The target is a DUF6017 domain-containing protein from Eubacteriales, possibly just one domain of it.

Target sequence: MEAYRQVIKENIEYDILSVKLKSDISMLDEIVDLLTETVCTGKSSLVIAGDTYPAAVVKSKLLKLNSEHIEYVIDCMHANTTDIRNIKKYLLAALFNAPSTIDSYYTSKVNHDMYGGNYE

Starting minibinder: SRSIPQVMREIYRVGSDRAAVIDAIASTIRQIARAANGLPPEEEDREEAAADEGVTVGEKIAELQEKLIITQKLLIKLENRLRELARALRALQ

This is the structural model for those sequences.
Amino acid sequence: MEAYRQVIKENIEYDILSVKLKSDISMLDEIVDLLTETVCTGKSSLVIAGDTYPAAVVKSKLLKLNSEHIEYVIDCMHANTTDIRNIKKYLLAALFNAPSTIDSYYTSKVNHDMYGGNYE
Amino acid sequence: SRSIPQVMREIYRVGSDRAAVIDAIASTIRQIARAANGLPPEEEDREEAAADEGVTVGEKIAELQEKLIITQKLLIKLENRLRELARALRALQ
Repeated sequence: MEAYRQVIKENIEYDILSVKLKSDISMLDEIVDLLTETVCTGKSSLVIAGDTYPAAVVKSKLLKLNSEHIEYVIDCMHANTTDIRNIKKYLLAALFNAPSTIDSYYTSKVNHDMYGGNYE
Repeated sequence: SRSIPQVMREIYRVGSDRAAVIDAIASTIRQIARAANGLPPEEEDREEAAADEGVTVGEKIAELQEKLIITQKLLIKLENRLRELARALRALQ
């Protein structure tokens, strides 16, 4: 468990996030704990947002999370004004889906002209 | 192997992190100076300072000095990463 915690902290750049997210440190630590617990699960499958996934698929996706994904999820939590009955289930779903949402958004903002102009 | 857009995105991200760390260093230095001069925390620092109940001025300064050292090490790490990314970008061009 501790080995996976350190891998997760390295992948998300926890030391930098803790400087950037001062007032959100407790949420950052909850996210690290949730990711570690989920990656270390002994179950063969996990339910995320009502759908069942092989645990190996969930583990693989969560281990690929980076600092940008974590900041995105924390921003989503701040925008949510409703009372969340099961914060862990909500966070896990947001973390699991963050790579597809944020990659699509970021890919659409990068354009060929800006990329070509940077050849100089 | 990385593409030019991937390297540029990473440069922007690391640059943003560097700016935030520089701001944190400046803020920490200012907090140390104010504490050393017996001044109350500035408004922008009050939420962070609210956890200081029962802490002596000396204990607060020692805590801030440790935070400063850690934060300065982060800046060095980020500057090294930007240097490596600049090399990677040139190699792709």

All structures and binding outcomes here are computed, not measured.

## Round 1: Position 9

What happens if we change the binder's arginine 9 to glutamine? Arg9, on helix 1, forms a salt bridge with the target's Glu68 and rests against its Tyr106.

Prediction: The mutant ranks lower than the starting design, and its position on the target becomes uncertain. Glutamine is shorter and uncharged, so losing the salt bridge is the likely cost.

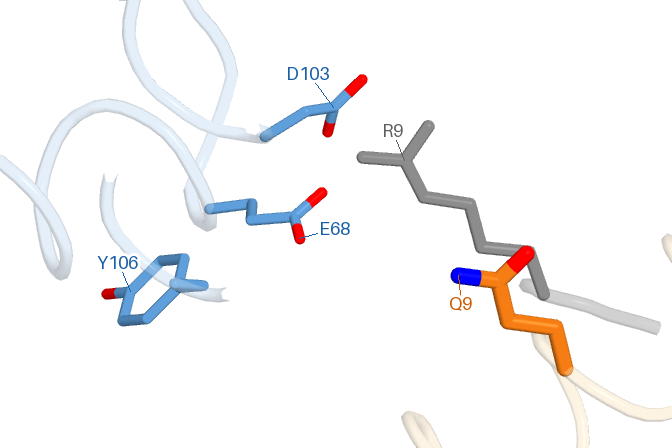
Arginine 9 (old, gray) to glutamine (new, orange), with the target's Glu68, Asp103 and Tyr106 in blue. Only one of the repeated predictions is pictured each time, with dashes for its possible hydrogen bonds; the text counts only contacts that most of the models share.

## Round 2: Position 74

How about leucine 74 to isoleucine, on the binder's helix 3? The leucine lies against the target's Asp15, Ile16 and Val19.

Prediction: The ranking is essentially unchanged, so leucine stays. Ile74 touches only Asp15, which suggests that the exact shape of this hydrophobic side chain is not critical.

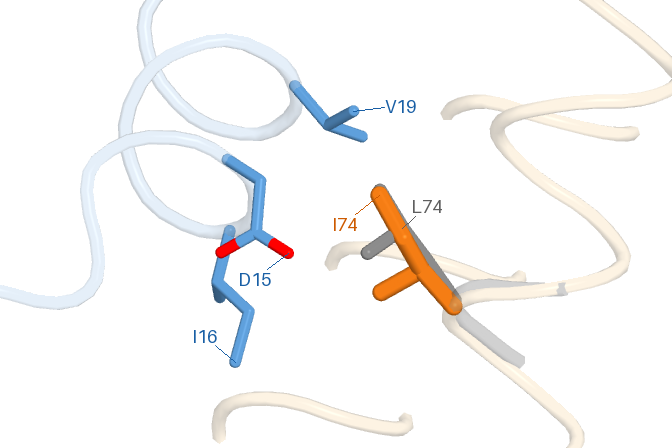
Leucine 74 to isoleucine, with the target's Asp15, Ile16 and Val19.

## Round 3: Position 17

What does aspartate 17 to tyrosine do? On the binder's helix 1, Asp17 touches the target's Ile16 and forms a salt bridge with its Lys20, while sitting near the like charges of its Glu13 and Glu71.

Prediction: This ranks far higher and becomes the best design so far. Tyr17 nestles among the target's Ile16, Leu17, Lys20, Ser67 and Glu71, hydrogen bonding to the last two. The mutation probably relieves charge repulsion while supplying a ring for the nonpolar surface and a hydroxyl for the polar groups.

Elsewhere, the binder's Arg13 and Glu48 gain salt bridges to the target's Glu13 and Lys22, respectively, and the binder's Ser16 gains a hydrogen bond to the target's Lys20.

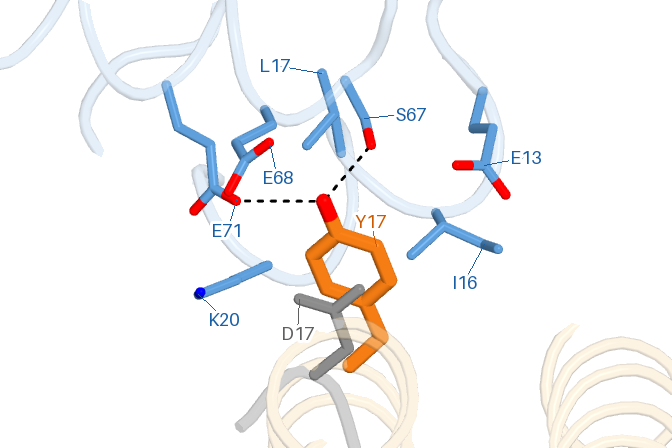
Aspartate 17 to tyrosine, with target residues including Glu13, Ile16, Leu17, Lys20, Ser67 and Glu71.

## Round 4: Positions 8 and 69

With Tyr17 in place, what comes of methionine 8 to tyrosine plus isoleucine 69 to lysine? Neither binder residue, on helices 1 and 3 respectively, has a lasting contact with the target.

Prediction: The pair ranks about level with the best design so far and is not kept. The replacements also fail to engage the target, which may be why so little changes.

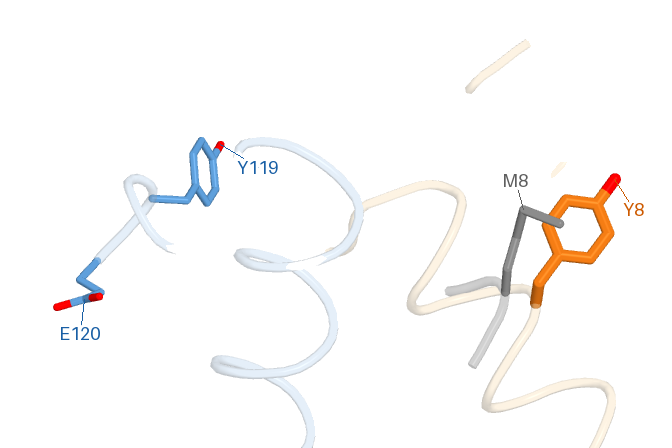
Methionine 8 to tyrosine, with the target's Tyr119 and Glu120.

## Round 5: Position 5

What if proline 5 goes to tryptophan? Near the start of the binder's helix 1, Pro5 leans on the target's Tyr119.

Prediction: There is no real change in rank, and proline remains. Trp5 meets the target's Val110 instead, apparently trading one hydrophobic contact for another of similar worth.

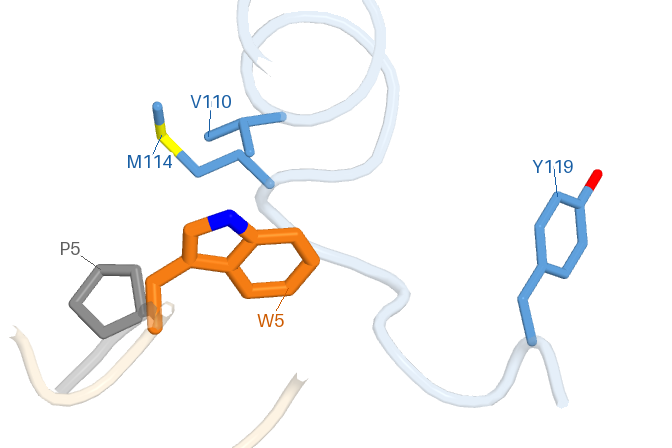
Proline 5 to tryptophan, with the target's Val110, Met114 and Tyr119.

## Round 6: Positions 74 and 81

How does the binder respond to leucine 74 to arginine together with arginine 81 to asparagine? In the best design so far, Leu74 touches the target's Asp15, and Arg81, also on helix 3, forms a salt bridge with the target's Glu13.

Prediction: The double mutant ranks far lower and cannot be placed reliably on the target. Asparagine gives up a charge pair, and arginine may suit position 74 less well than a compact hydrophobic residue does. Either mutation could be responsible.

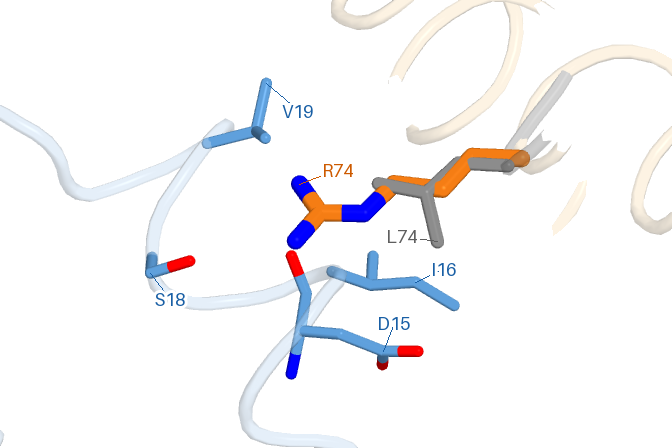
Leucine 74 to arginine, overlaid on the earlier design's pose, with the target's Asp15, Ile16, Ser18 and Val19.

## Round 7: Position 17

What is the effect of tyrosine 17 to tryptophan? The binder's Tyr17 sits among the target's Ile16, Leu17, Lys20, Ser67 and Glu71, with hydrogen bonds to Ser67 and Glu71.

Prediction: Tryptophan ranks far lower. It retains those neighbors and also touches the target's Glu13, but the hydrogen bond to Ser67 disappears. The binder's Arg13 switches its salt bridge from the target's Glu13 to Glu71, and the binder's Leu74 picks up the target's Ile16. The larger ring seems to disturb the polar network, a cost that extra contact does not repay.

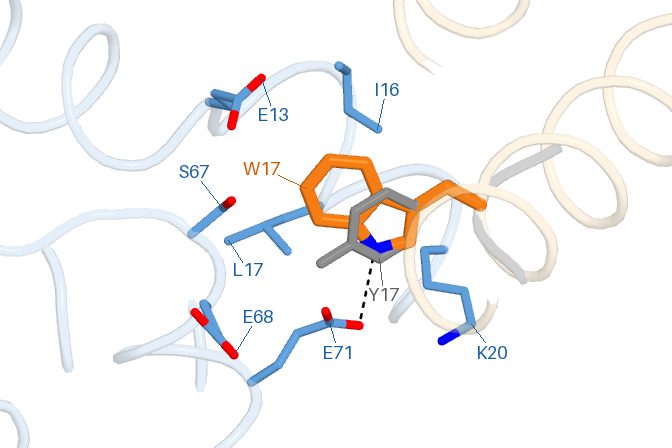
Tyrosine 17 to tryptophan, with target residues including Glu13, Ile16, Ser67 and Glu71.

## Round 8: Position 20

Where does alanine 20 to leucine leave us? Ala20, about a helical turn past the binder's Tyr17, lies against the target's Lys20.

Prediction: Far lower in the ranking, with no dependable binding arrangement. Alanine's methyl group already reaches the target, so leucine probably needs more room than is available.

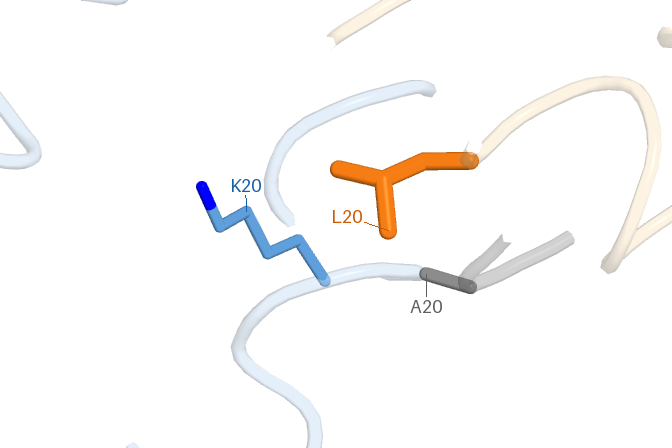
The binder's alanine 20 to leucine, with the target's Lys20.

## Round 9: Position 12

Does tyrosine 12 to leucine make a difference? Tyr12 is on the binder's helix 1 but has no consistent contact with the target.

Prediction: The two designs rank about equally, and tyrosine is retained. Leu12 finds no regular partner either, so the aromatic ring appears dispensable here.

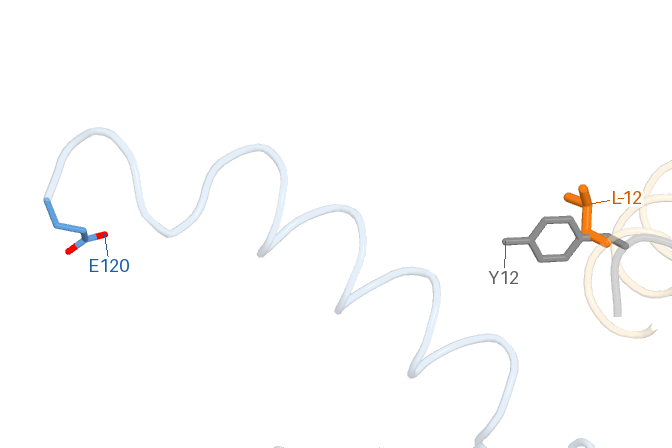
Tyrosine 12 to leucine, with the target's Glu120.

## Round 10: Positions 12 and 17

What about tyrosine 12 to arginine along with tyrosine 17 to phenylalanine? The binder's Tyr12 makes no persistent target contact, while its Tyr17 occupies the site by the target's Ile16 and Leu17 and hydrogen bonds to Ser67 and Glu71.

Prediction: This combination ranks far lower, and the way it docks is unclear. Phenylalanine lacks tyrosine's hydroxyl, making lost hydrogen bonds a plausible cause. However, the new charge at position 12 could also matter, something the earlier leucine did not test.

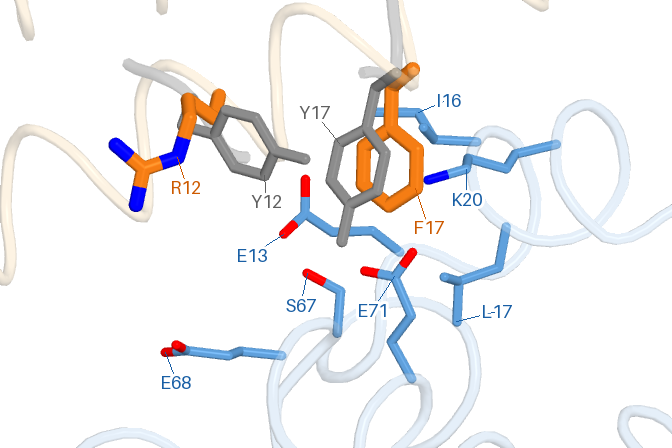
Tyrosine 17 to phenylalanine and tyrosine 12 to arginine, with target residues including Ile16, Leu17, Ser67 and Glu71.

## Round 11: Positions 9 and 78

How do arginine 9 to tryptophan and leucine 78 to phenylalanine fare together? The binder's Arg9 pairs with the target's Glu68, and its Leu78, on helix 3, rests on the target's Ile16.

Prediction: They rank far lower, leaving the binder without a well-defined placement. Like glutamine, tryptophan cannot form the salt bridge to Glu68. Phenylalanine may also crowd Ile16, but the two effects cannot be separated.

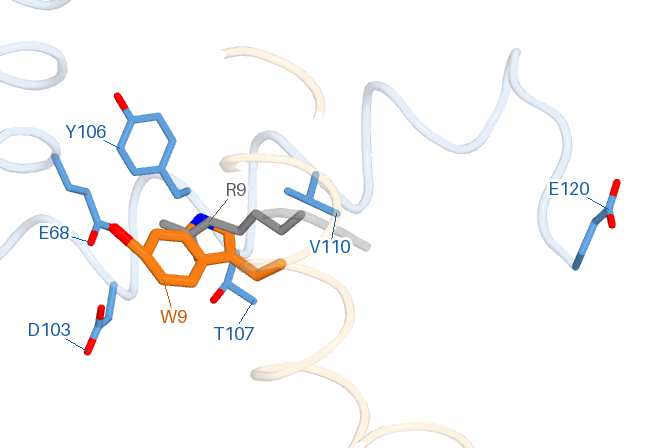
Arginine 9 to tryptophan, with target residues including Glu68, Asp103 and Tyr106.

## Round 12: Position 81

What follows from arginine 81 to histidine? The binder's Arg81 reaches from helix 3 to form a salt bridge with the target's Glu13.

Prediction: Histidine ranks lower. Shorter and mostly neutral, it makes no sustained contact with the target. This suggests that arginine's reach and charge matter, and that losing them may have contributed in round 6.

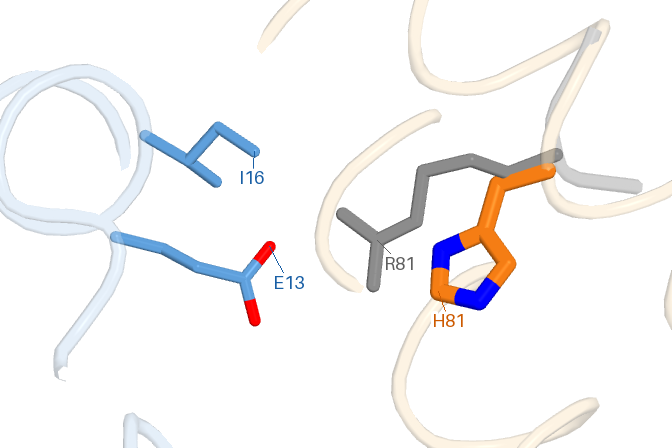
Arginine 81 to histidine, with the target's Glu13 and Ile16.

## Round 13: Positions 13 and 17

What happens with arginine 13 to proline plus tyrosine 17 to phenylalanine? The binder's Arg13 forms a salt bridge with the target's Glu13, hydrogen bonds to its Ser67 and touches its Glu68. The binder's Tyr17 hydrogen bonds to that same serine and to the target's Glu71.

Prediction: The result ranks far lower, and no trustworthy docking emerges. Both side chains lose their polar groups, and proline may distort helix 1. Phenylalanine again comes with a second mutation, so its own cost is unknown.

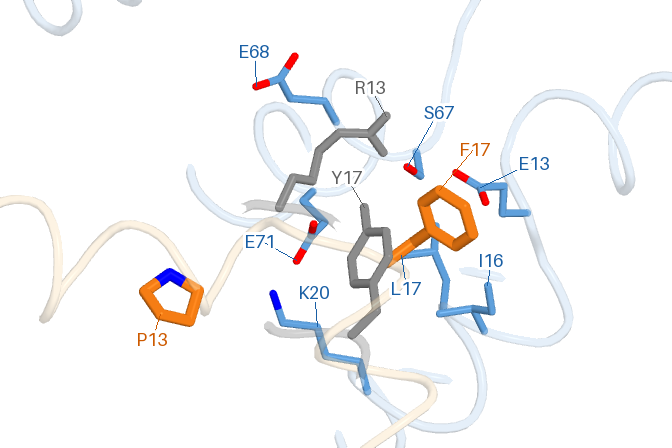
Arginine 13 to proline and tyrosine 17 to phenylalanine, overlaid on the earlier design's pose, with target residues including Glu13, Ser67, Glu68 and Glu71.

## Round 14: Positions 17 and 48

What do we get from tyrosine 17 to lysine and glutamate 48 to aspartate? The binder's Tyr17 spans the target's Ile16, Leu17, Lys20, Ser67 and Glu71, while its Glu48, on helix 2, forms a salt bridge with the target's Lys22.

Prediction: A design that ranks far lower, with the binder shifted on the target. Lys17 pairs with the target's Glu13 and keeps Ile16 and the Ser67 hydrogen bond, but loses tyrosine's other contacts. The binder's Arg13 gives up its bonds to Glu13 and Ser67, perhaps displaced by the lysine. The shorter Asp48 no longer holds Lys22, so both mutations may contribute.

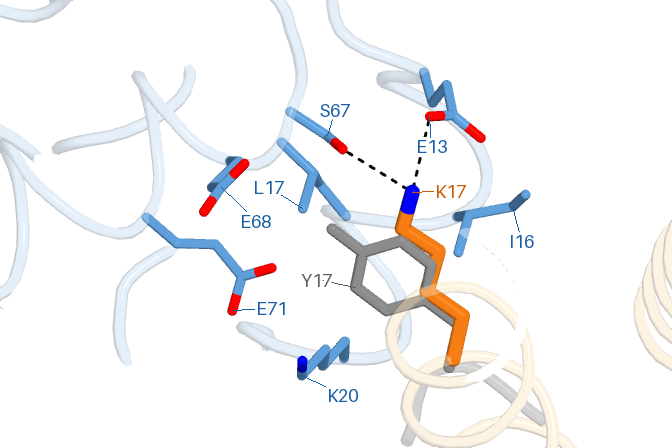
Tyrosine 17 to lysine, with target residues including Glu13, Ile16, Ser67 and Glu71.

## Round 15: Positions 44 and 67

How does glutamate 44 to glutamine play out alongside lysine 67 to tyrosine? These binder residues sit on helices 2 and 3, respectively, and neither maintains contact with the target.

Prediction: The pair ranks higher and is carried forward as the best design so far. Gln44 still has no regular partner, and Tyr67 only grazes the target's Val19 and Lys22. Removing a positive charge near Lys22 might help, but these faint contacts do not explain the gain, and neither mutation was tried alone.

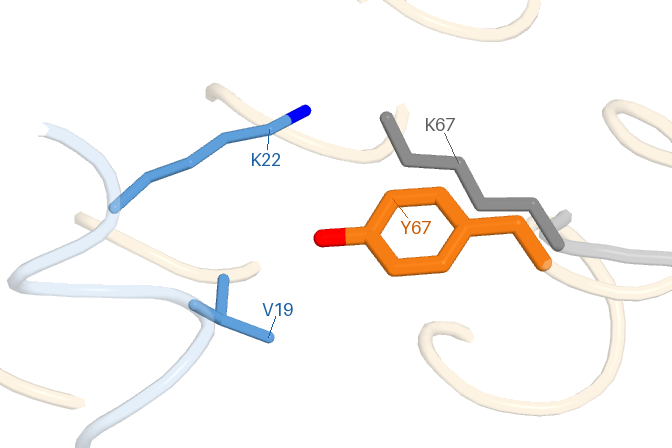
Lysine 67 to tyrosine, with the target's Val19 and Lys22.

## Round 16: Positions 9 and 13

What is the outcome of arginine 9 to glutamate with arginine 13 to methionine? The binder's Arg9 pairs with the target's Glu68 and lies against its Tyr106. The binder's Arg13 bonds to the target's Glu13 and Ser67 and touches Glu68.

Prediction: This variant ranks far lower, and its position on the target is unresolved. Glu9 probably repels Glu68, while methionine cannot replace arginine's polar bonds. Their individual shares of the loss are unknown.

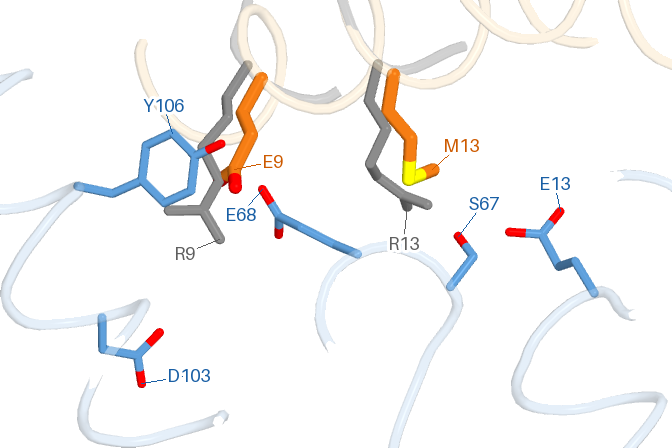
Arginine 9 to glutamate and arginine 13 to methionine, overlaid on the earlier design's pose, with target residues including Glu13, Ser67, Glu68 and Tyr106.

## What the target wants

The best design overall comes from round 15 and carries aspartate 17 to tyrosine, glutamate 44 to glutamine and lysine 67 to tyrosine. It ranks far higher than the start, with a confidently predicted interface.

Final sequence: SRSIPQVMREIYRVGSYRAAVIDAIASTIRQIARAANGLPPEEQDREEAAADEGVTVGEKIAELQEYLIITQKLLIKLENRLRELARALRALQ

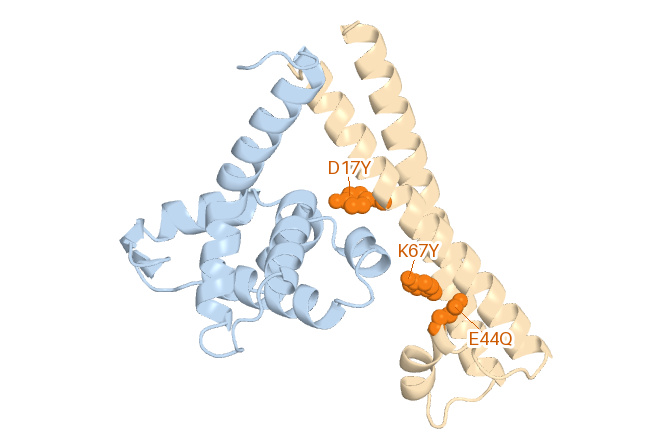
The final complex, with the target in pale blue, the binder in pale orange and the side chains that differ from the start as orange spheres.

The predictions favor tyrosine at binder position 17, with its ring against the target's Ile16, Leu17 and Lys20 and hydrogen bonds to Ser67 and Glu71. They also favor long, positive side chains facing the target's acids: Arg9 for Glu68, and Arg13 and Arg81 for Glu13, though Arg13 was only changed alongside other residues. Position 20 appears to need a small residue such as alanine.

In the modelled complex, the binder's Leu74 and Leu78 cover the target's Ile16, and its Pro5 meets Val110 and Met114. The binder's Ser16, Glu48 and Lys77 add polar links to the target's Lys20, Lys22 and Asp15, respectively. Gln44 and Tyr67 are favored as a pair, while binder positions 5, 8, 12 and 69 tolerate the changes tried in rounds 4, 5 and 9.

For predicted binding, avoid aspartate or tryptophan at binder position 17, added bulk at position 20, and loss of the arginines that pair with the target's glutamates.